The target is the NADH-FMN oxidoreductase RutF from Acinetobacter.

Target sequence: MSRLCMQPNLVLNTQDIGLRLLASDLDGRKWRDTMANFASGVTIITSLDELGNAVGSTVSAFSSLSLDPMLLLVCLDNRSRTLGHIQRQENFAVNILSKDQKEMAFLCGSKSNDKFDCIEYVLGQYGLPLLKNTCVSIECELTAVHDGGDHKILVGKPLSLLQTDMQLPLIFHKGQFI

Starting minibinder: MTIEEELELIYQQAKRMLKALKAEGIKNLELYVERIERRMRRAGDRNGEEGKKLAEEYVKKLREALEELEKQ

Predicted starting complex, target first:
């Protein structure tokens, strides 16, 4: 009957499906705000310095990558001291935080040089710091490093998998820990 | 840093870590040692034939340290 409805799946513009334009020019703040709609878990990536002391940084840019071979990735800021230590050690641990660990996430997201003075950890089978009371801790061999703008993408091969049965994960969404 | 200095640092850190792992109750130290041996060999491979020979000397030293630690 209607001859003008030739493409029934085509929408006319983004407002027809409830999307609104935030800005005509992209900037870093609008970028971060838009990305924050993607809820994520929270990790602390740990390794060792040259003296064998624990180092680490809070990272939400984590993903499983592959089943065969088993691989994961994390993204670390190029300015991160933890990144340099991981590259020298050629290993790192992923500590997936539980709901009650947001203070630890704040501390390890800071640039303080002594942040691990107050953090309890044990050594894993491969000698890496594993934080207490996490949901999951994974020791990894560093297998590749790729450039990603102002970050590096670190590919890790898991060496050990540890999990607790009763911890709810810490979630980061819209700039807030939930 | 020279390849010898790099391997010596890896070796000394590994010796300290073996003691710490044993004190933590880790029973199978072989998994850790195998990881360090691969790291030593990669360092050697980046440094030609002399580096490869030196890495194997350090692998042997690390194995001797593990044996000694396990005897108490």
């Amino acid at each position: 009957m209607s001859r003008l409805c030739m493409q029934p799946n085509l929408v006319l513009n983004t407002q027809d499906i409830g999307l609104r334009l935030l800005a005509s020019d992209l900037d870093g703040r609008k970028w971060r705000d838009t990305m924050a709609n993607f809820a994520s878990g929270v990790t602390i990536i740990t390794s060792l310095d040259e003296l064998g002391n624990a180092v680490g940084s809070t990272v939400s840019a984590f993903s499983s990558l592959s089943l065969d071979p088993m691989l994961l990735l994390v993204c670390l800021d190029n300015r991160s001291r933890t990144l340099g230590h991981i590259q020298r050690q050629e290993n790192f641990a992923v500590n997936i935080l539980s709901k009650d660990q947001k203070e630890m996430a704040f501390l390890c997201g800071s640039k303080s040089n002594d942040k691990f003075d107050c953090i309890e950890y044990v050594l894993g089978q491969y000698g890496l710091p594993l934080l207490k009371n996490t949901c999951v801790s994974i020791e990894c061999e560093l297998t590749a490093v790729h450039d990603g703008g102002d970050h590096k993408i670190l590919v890790g091969k898991p060496l050990s998998l540890l999990q607790t049965d009763m911890q709810l994960p810490l979630i980061f969404h819209k700039g807030q820990f939930i | 840093m020279t390849i010898e200095e790099e391997l010596e640092l890896i070796y000394q850190q590994a010796k300290r870590m073996l003691k710490a792992l044993k004190a933590e109750g880790i029973k199978n130290l072989e998994l850790y040692v195998e990881r360090i041996e691969r790291r030593m060999r990669r360092a050697g491979d980046r440094n030609g034939e002399e580096g490869k020979k030196l890495a194997e000397e350090y692998v042997k030293k690390l194995r001797e340290a593990l044996e000694e630690l396990e005897k108490q």

Nothing here is measured: all structures and binding effects are computed predictions.

The first variant changes the binder's L to A at position 21 and R to K at 35. In the starting parent, L21 rests on target L123, while R35 hydrogen-bonds to the target's Q89 backbone and lies against N91 and Y126. Against the parent, the variant is predicted to bind more weakly. It has no reliable placement, so reasons are inferences: both shorter side chains may fall short of their partners.

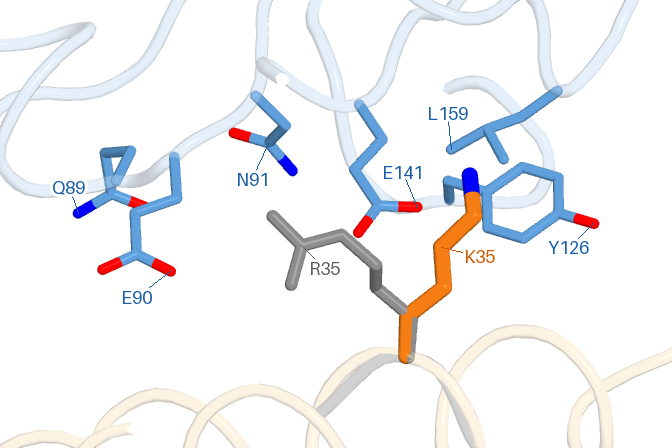
R to K at 35, overlaid on the parent's pose, with the old side chain gray, the new one orange, and target residues including Q89, N91 and Y126 blue. The close-ups each come from a single predicted structure, whose polar contacts are dashed; only those that persist from model to model count as bonds in the text.

Next come L to M at position 31, Y to H at 32 and R to K at 42. L31 touches target Q125 and Y126, Y32 also meets Y126, and R42 forms salt bridges with target E90 and E141. With these substitutions, the binder is expected to bind less avidly. Its pose is uncertain, but lysine may span two carboxylates less easily than arginine.

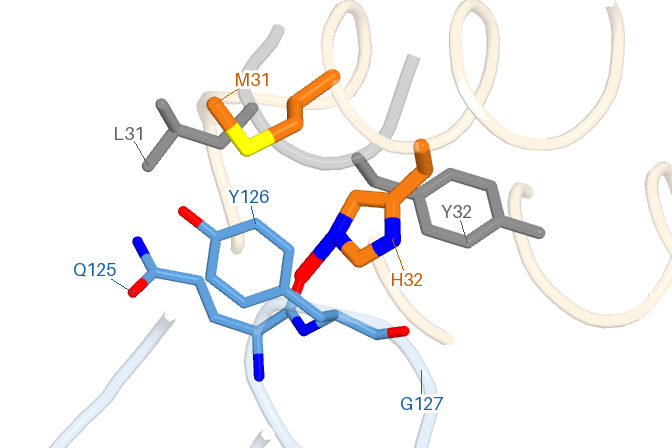
Y to H at 32 and L to M at 31, beside target Q125, Y126 and G127.

N to L at position 28 is paired with Y to L at 32. The binder's loop residue N28 hydrogen-bonds through its backbone to target Q125, and Y32 leans on target Y126. Predicted affinity drops, and no clear binding mode emerges. Leucine retains the backbone groups, so altered loop shape or lost aromatic packing could be responsible.

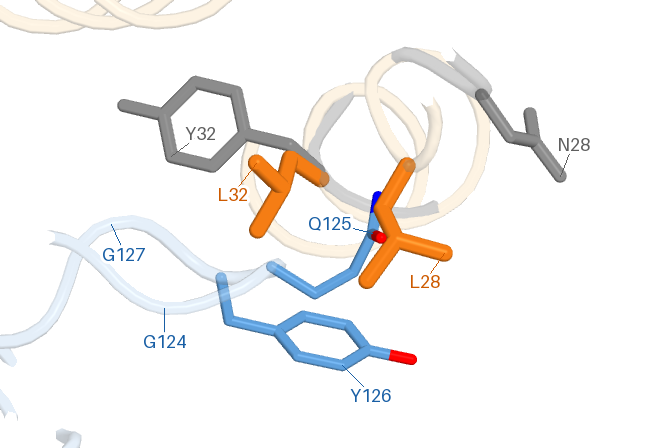
Y to L at 32 and N to L at 28, overlaid near target Q125 and Y126.

Another variant combines Q to L at position 13, Y to R at 32 and R to L at 38. Q13 hydrogen-bonds to target Q89 and the D49 backbone, Y32 contacts target Y126, and R38 pairs with target E141. The computed call is that binding is down. New contacts cannot be assigned, but leucine side chains can supply neither hydrogen bonds nor a salt bridge.

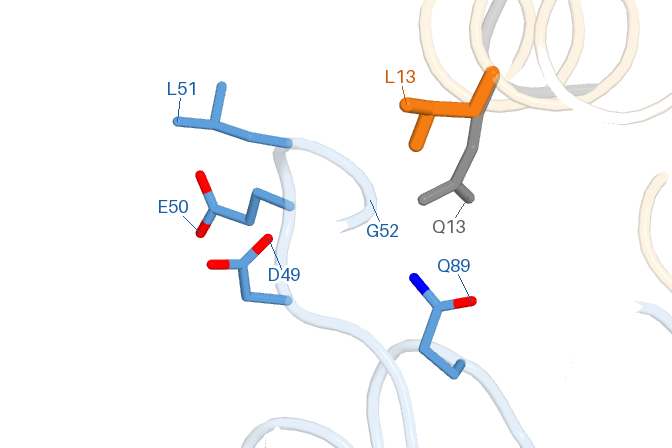
Q to L at 13, overlaid near target D49 and Q89.

Now the substitutions are I to L at position 26, N to L at 28 and R to V at 38. In the binder's loop, I26 grazes target Q125 and the N28 backbone bonds to it; on the second helix, R38 pairs with target E141. Compared with the parent, modelled binding is weaker, with no dependable pose. Losing the charge pair or disturbing the loop might explain it.

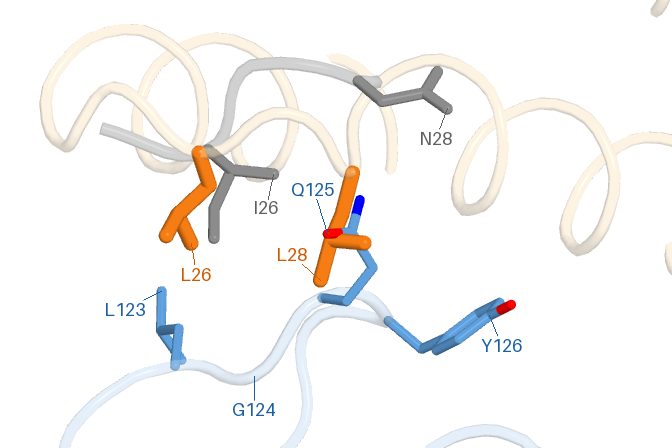
N to L at 28 and I to L at 26, overlaid near target L123 through Y126.

The next variant carries R to Y at position 16, E to I at 24 and N to H at 28. R16 brushes target E50 and L51, E24 lies on target L123, and N28 bonds to target Q125. So altered, the binder is predicted to hold less tightly. Its placement is unresolved, and the old contacts offer no clear explanation.

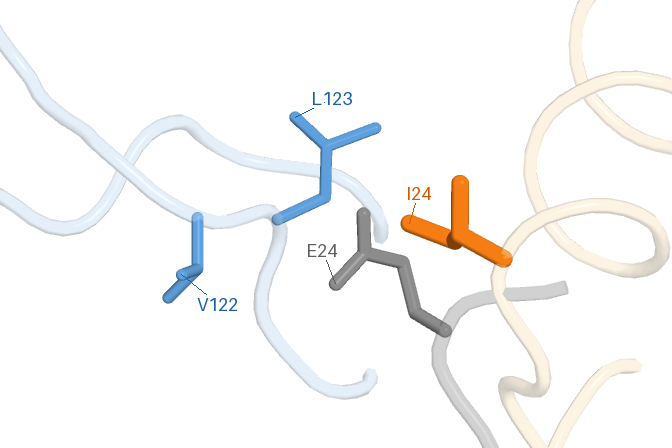
E to I at 24, beside target V122 and L123.

L to M at position 21 and L to H at 31 replace two binder leucines, the first against target L123, the second against Q125 and Y126. The affinity prediction comes back lower, without a trustworthy pose. Flexible methionine or the histidine ring may fit these surfaces less well.

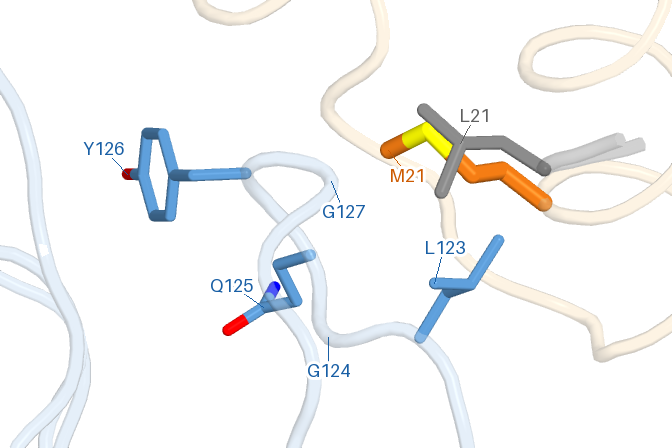
L to M at 21, beside target L123 through G127.

E to S at position 24 comes with Y to P at 32 and R to M at 39. E24 and Y32 touch target L123 and Y126 respectively, while R39 bonds to the target's R88 backbone and rests on Q89. The call here is reduced predicted binding. No firm pose results; proline may disrupt the second helix, and methionine cannot donate arginine's hydrogen bond.

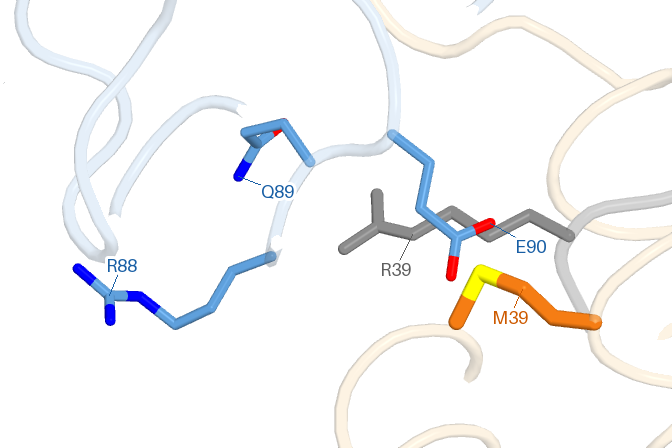
R to M at 39, overlaid near target R88, Q89 and E90.

Consider E to N at position 24 with L to Y at 31. The parent's E24 meets target L123, and its L31 meets target Q125 and Y126. Of the two designs, the variant is the weaker predicted binder. Its contacts remain uncertain, though asparagine could be too short or tyrosine too bulky.

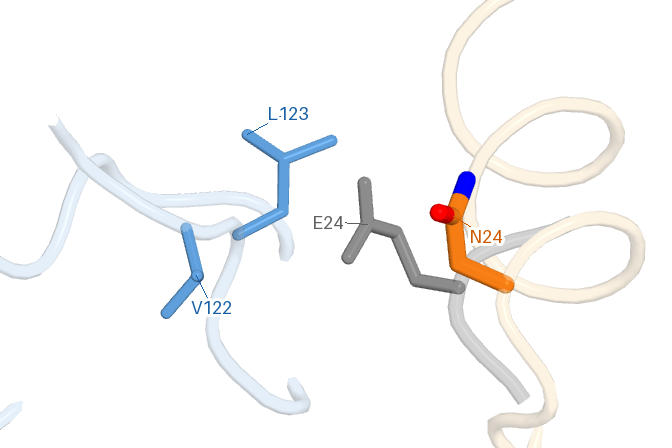
E to N at 24, overlaid near target V122 and L123.

Q to E at position 13 joins R to K at 35. Q13 bonds to target D49 and Q89, and R35 engages target Q89, N91 and Y126. With this pair, the binder is expected to attach less avidly, and its position is unsettled. Glutamate lacks glutamine's hydrogen-bond donor and brings negative charge near target D49 and E50, though lysine may share the blame.

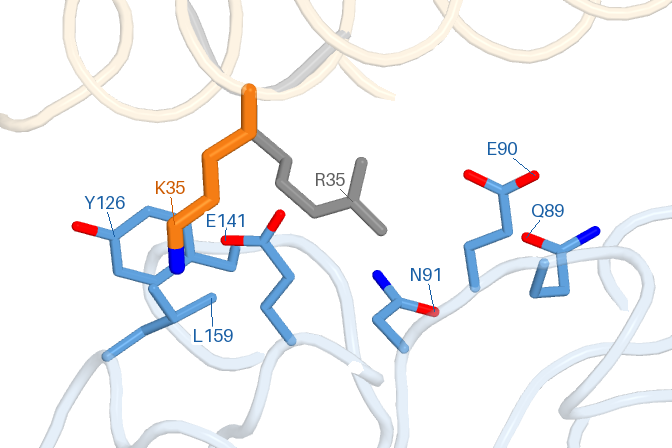
R to K at 35, overlaid near target Q89, N91 and Y126.

Still on the starting parent, E to Q at position 24 accompanies L to D at 31. E24 sits against target L123, and L31 against target Q125 and Y126. Predicted affinity rises sharply, and this variant becomes the parent.

Binder Q24 now contacts target V122 and L123 and hydrogen-bonds to the L123 backbone. Binder D31 hydrogen-bonds to target Q125 while staying against Y126. Elsewhere, binder R35 gains hydrogen bonds to target N91 and the Y126 backbone, and R38 settles against target E141. Glutamine offers glutamate's reach plus a donor, and aspartate is a compact acceptor. The gain plausibly comes from adding hydrogen bonds while keeping packing, although neither substitution is tested alone.

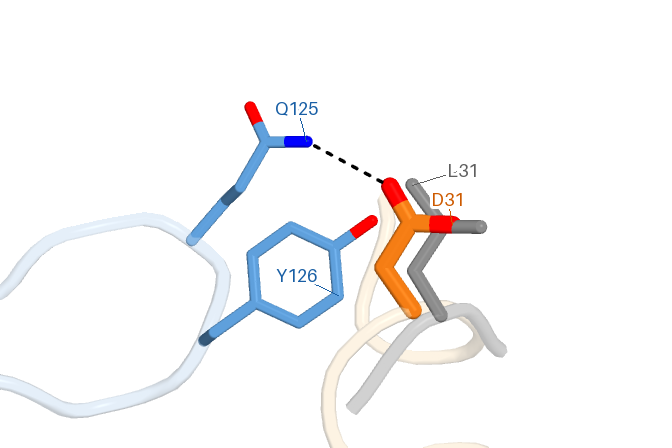
L to D at 31, beside target Q125 and Y126.

The new parent receives R to H at position 16 and A to G at 20. Its R16 only skims target E50, as A20 does target L123. The computed verdict is that binding is far down, with no credible pose. Such light contacts do not explain the loss, though glycine may destabilize the first helix.

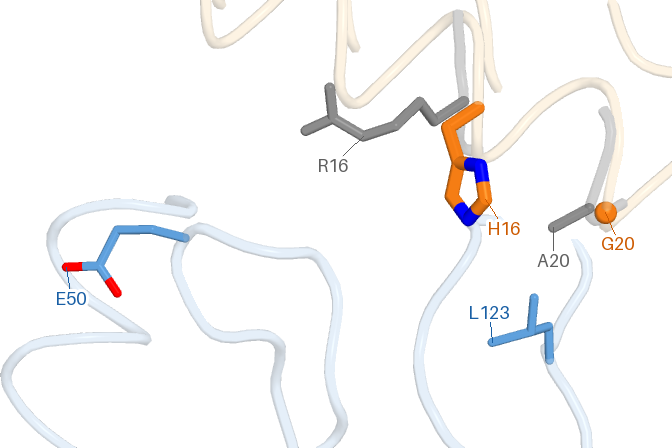
R to H at 16 and A to G at 20, beside target E50 and L123.

Next are Q to E at position 13, Q to N at 24 and D to L at 31. All three parent residues make hydrogen bonds: Q13 to target D49 and Q89, Q24 to target L123, and D31 to target Q125. Relative to the parent, predicted binding is much weaker. The variant cannot be placed reliably, perhaps because several of these bonds are lost together.

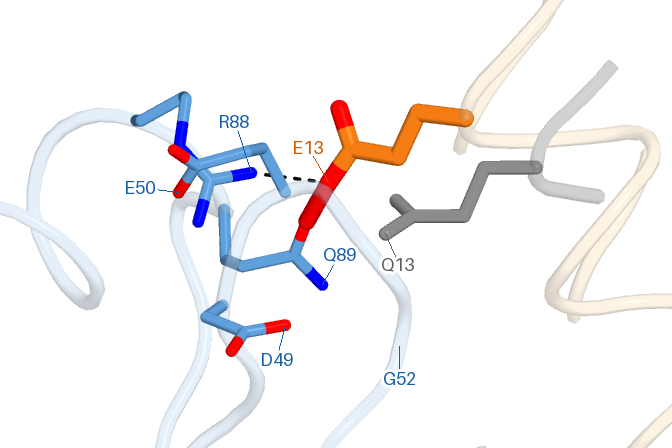
Q to E at 13, beside target D49, E50 and Q89.

R to F at position 16 is combined with D to T at 31. R16 lightly touches target E50, while D31 bonds to target Q125 and rests on Y126. With these changes, the binder is expected to bind far less avidly. No convincing pose is found; neutral, branched threonine may not reproduce aspartate's bond, and R16 may matter more than its contact suggests.

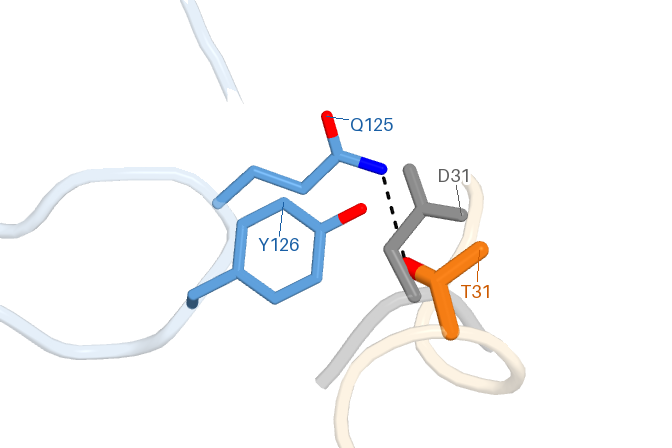
D to T at 31, beside target Q125 and Y126.

Another variant makes L to H at position 21, Y to R at 32 and R to E at 42. L21 and Y32 cover target L123 and Y126 respectively, both touching G127, and R42 bridges target E90 and E141. Modelled affinity falls steeply. The new arrangement is unknown, but glutamate would probably repel that acidic pair, and the other substitutions may spoil packing.

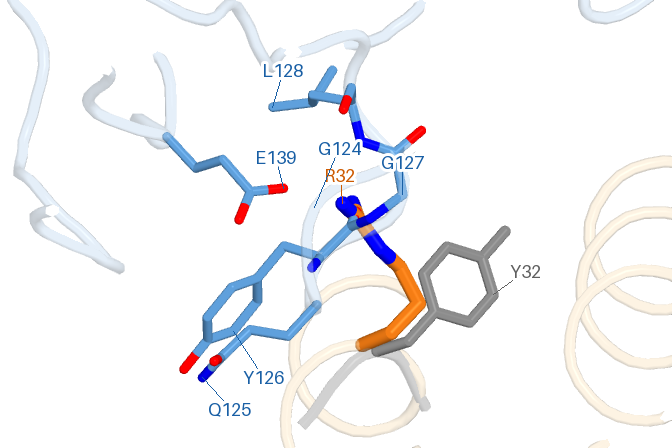
Y to R at 32, overlaid near target Y126, G127 and E139.

Then come L to F at position 9, R to L at 35 and I to V at 36. L9 and I36 make no lasting target contact, whereas R35 lies against target N91 and Y126, bonding to N91 and the Y126 backbone. The call is that predicted binding is up, and all three substitutions are kept.

Binder F9 reaches target E50, L35 nestles against target Y126, E141 and L159, and V36 still has no steady partner. Binder R39 gains a bond to the target's Q89 backbone. In exchange, Q13 loses its bond to target D49, L21 and Y32 leave target G127, and binder E6 approaches the like-charged target E90. The new nonpolar packing may outweigh these costs, but no single substitution can be credited.

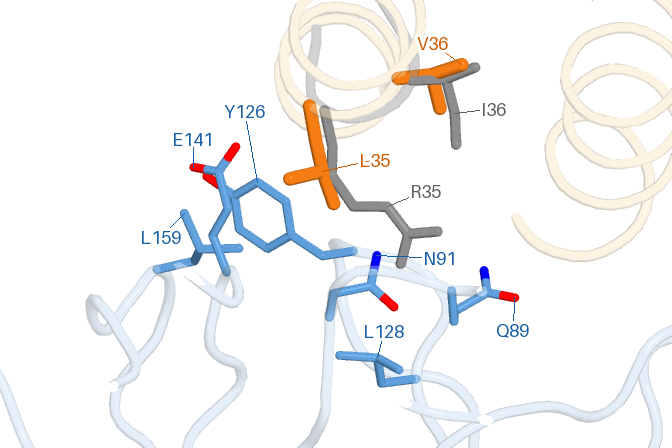
R to L at 35 and I to V at 36, with target N91, Y126, E141 and L159.

This variant is the best overall, predicted to bind far better than the start, and carries F9, Q24, D31, L35 and V36: MTIEEELEFIYQQAKRMLKALKAQGIKNLEDYVELVERRMRRAGDRNGEEGKKLAEEYVKKLREALEELEKQ

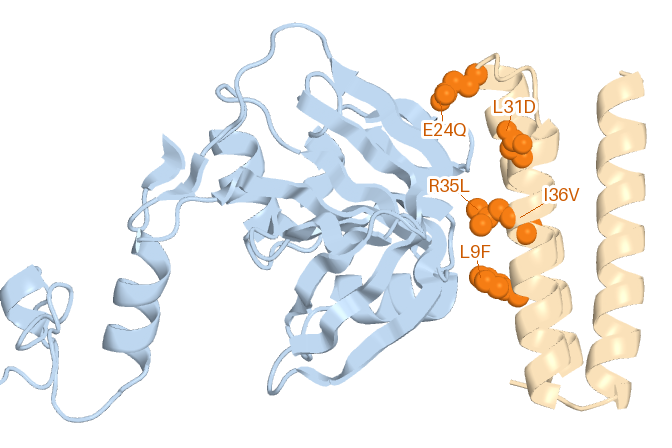
The final complex, with the target pale blue, the binder pale orange and side chains that differ from the start as orange spheres.

The predictions favor a binder that covers the target's stretch from L123 to G127 with both packing and hydrogen bonds. Binder M17, L21, Y32 and L35 supply nonpolar or aromatic surface, while a long amide at 24 and a short carboxylate at 31 bond to target L123 and Q125. Beyond that stretch, the favored binder has an aromatic ring at 9 against target E50, Q13 and R39 bonding around target Q89, and arginines at 38, 42 and 46 facing the target's acidic E90 and E141.

The predictions disfavor variants that put acids at binder positions 13 or 42, remove the charge at 38, replace L21 or Y32, shorten residue 24, or introduce proline or glycine into a helix. Since every variant combines substitutions, each preference for a single position remains an inference.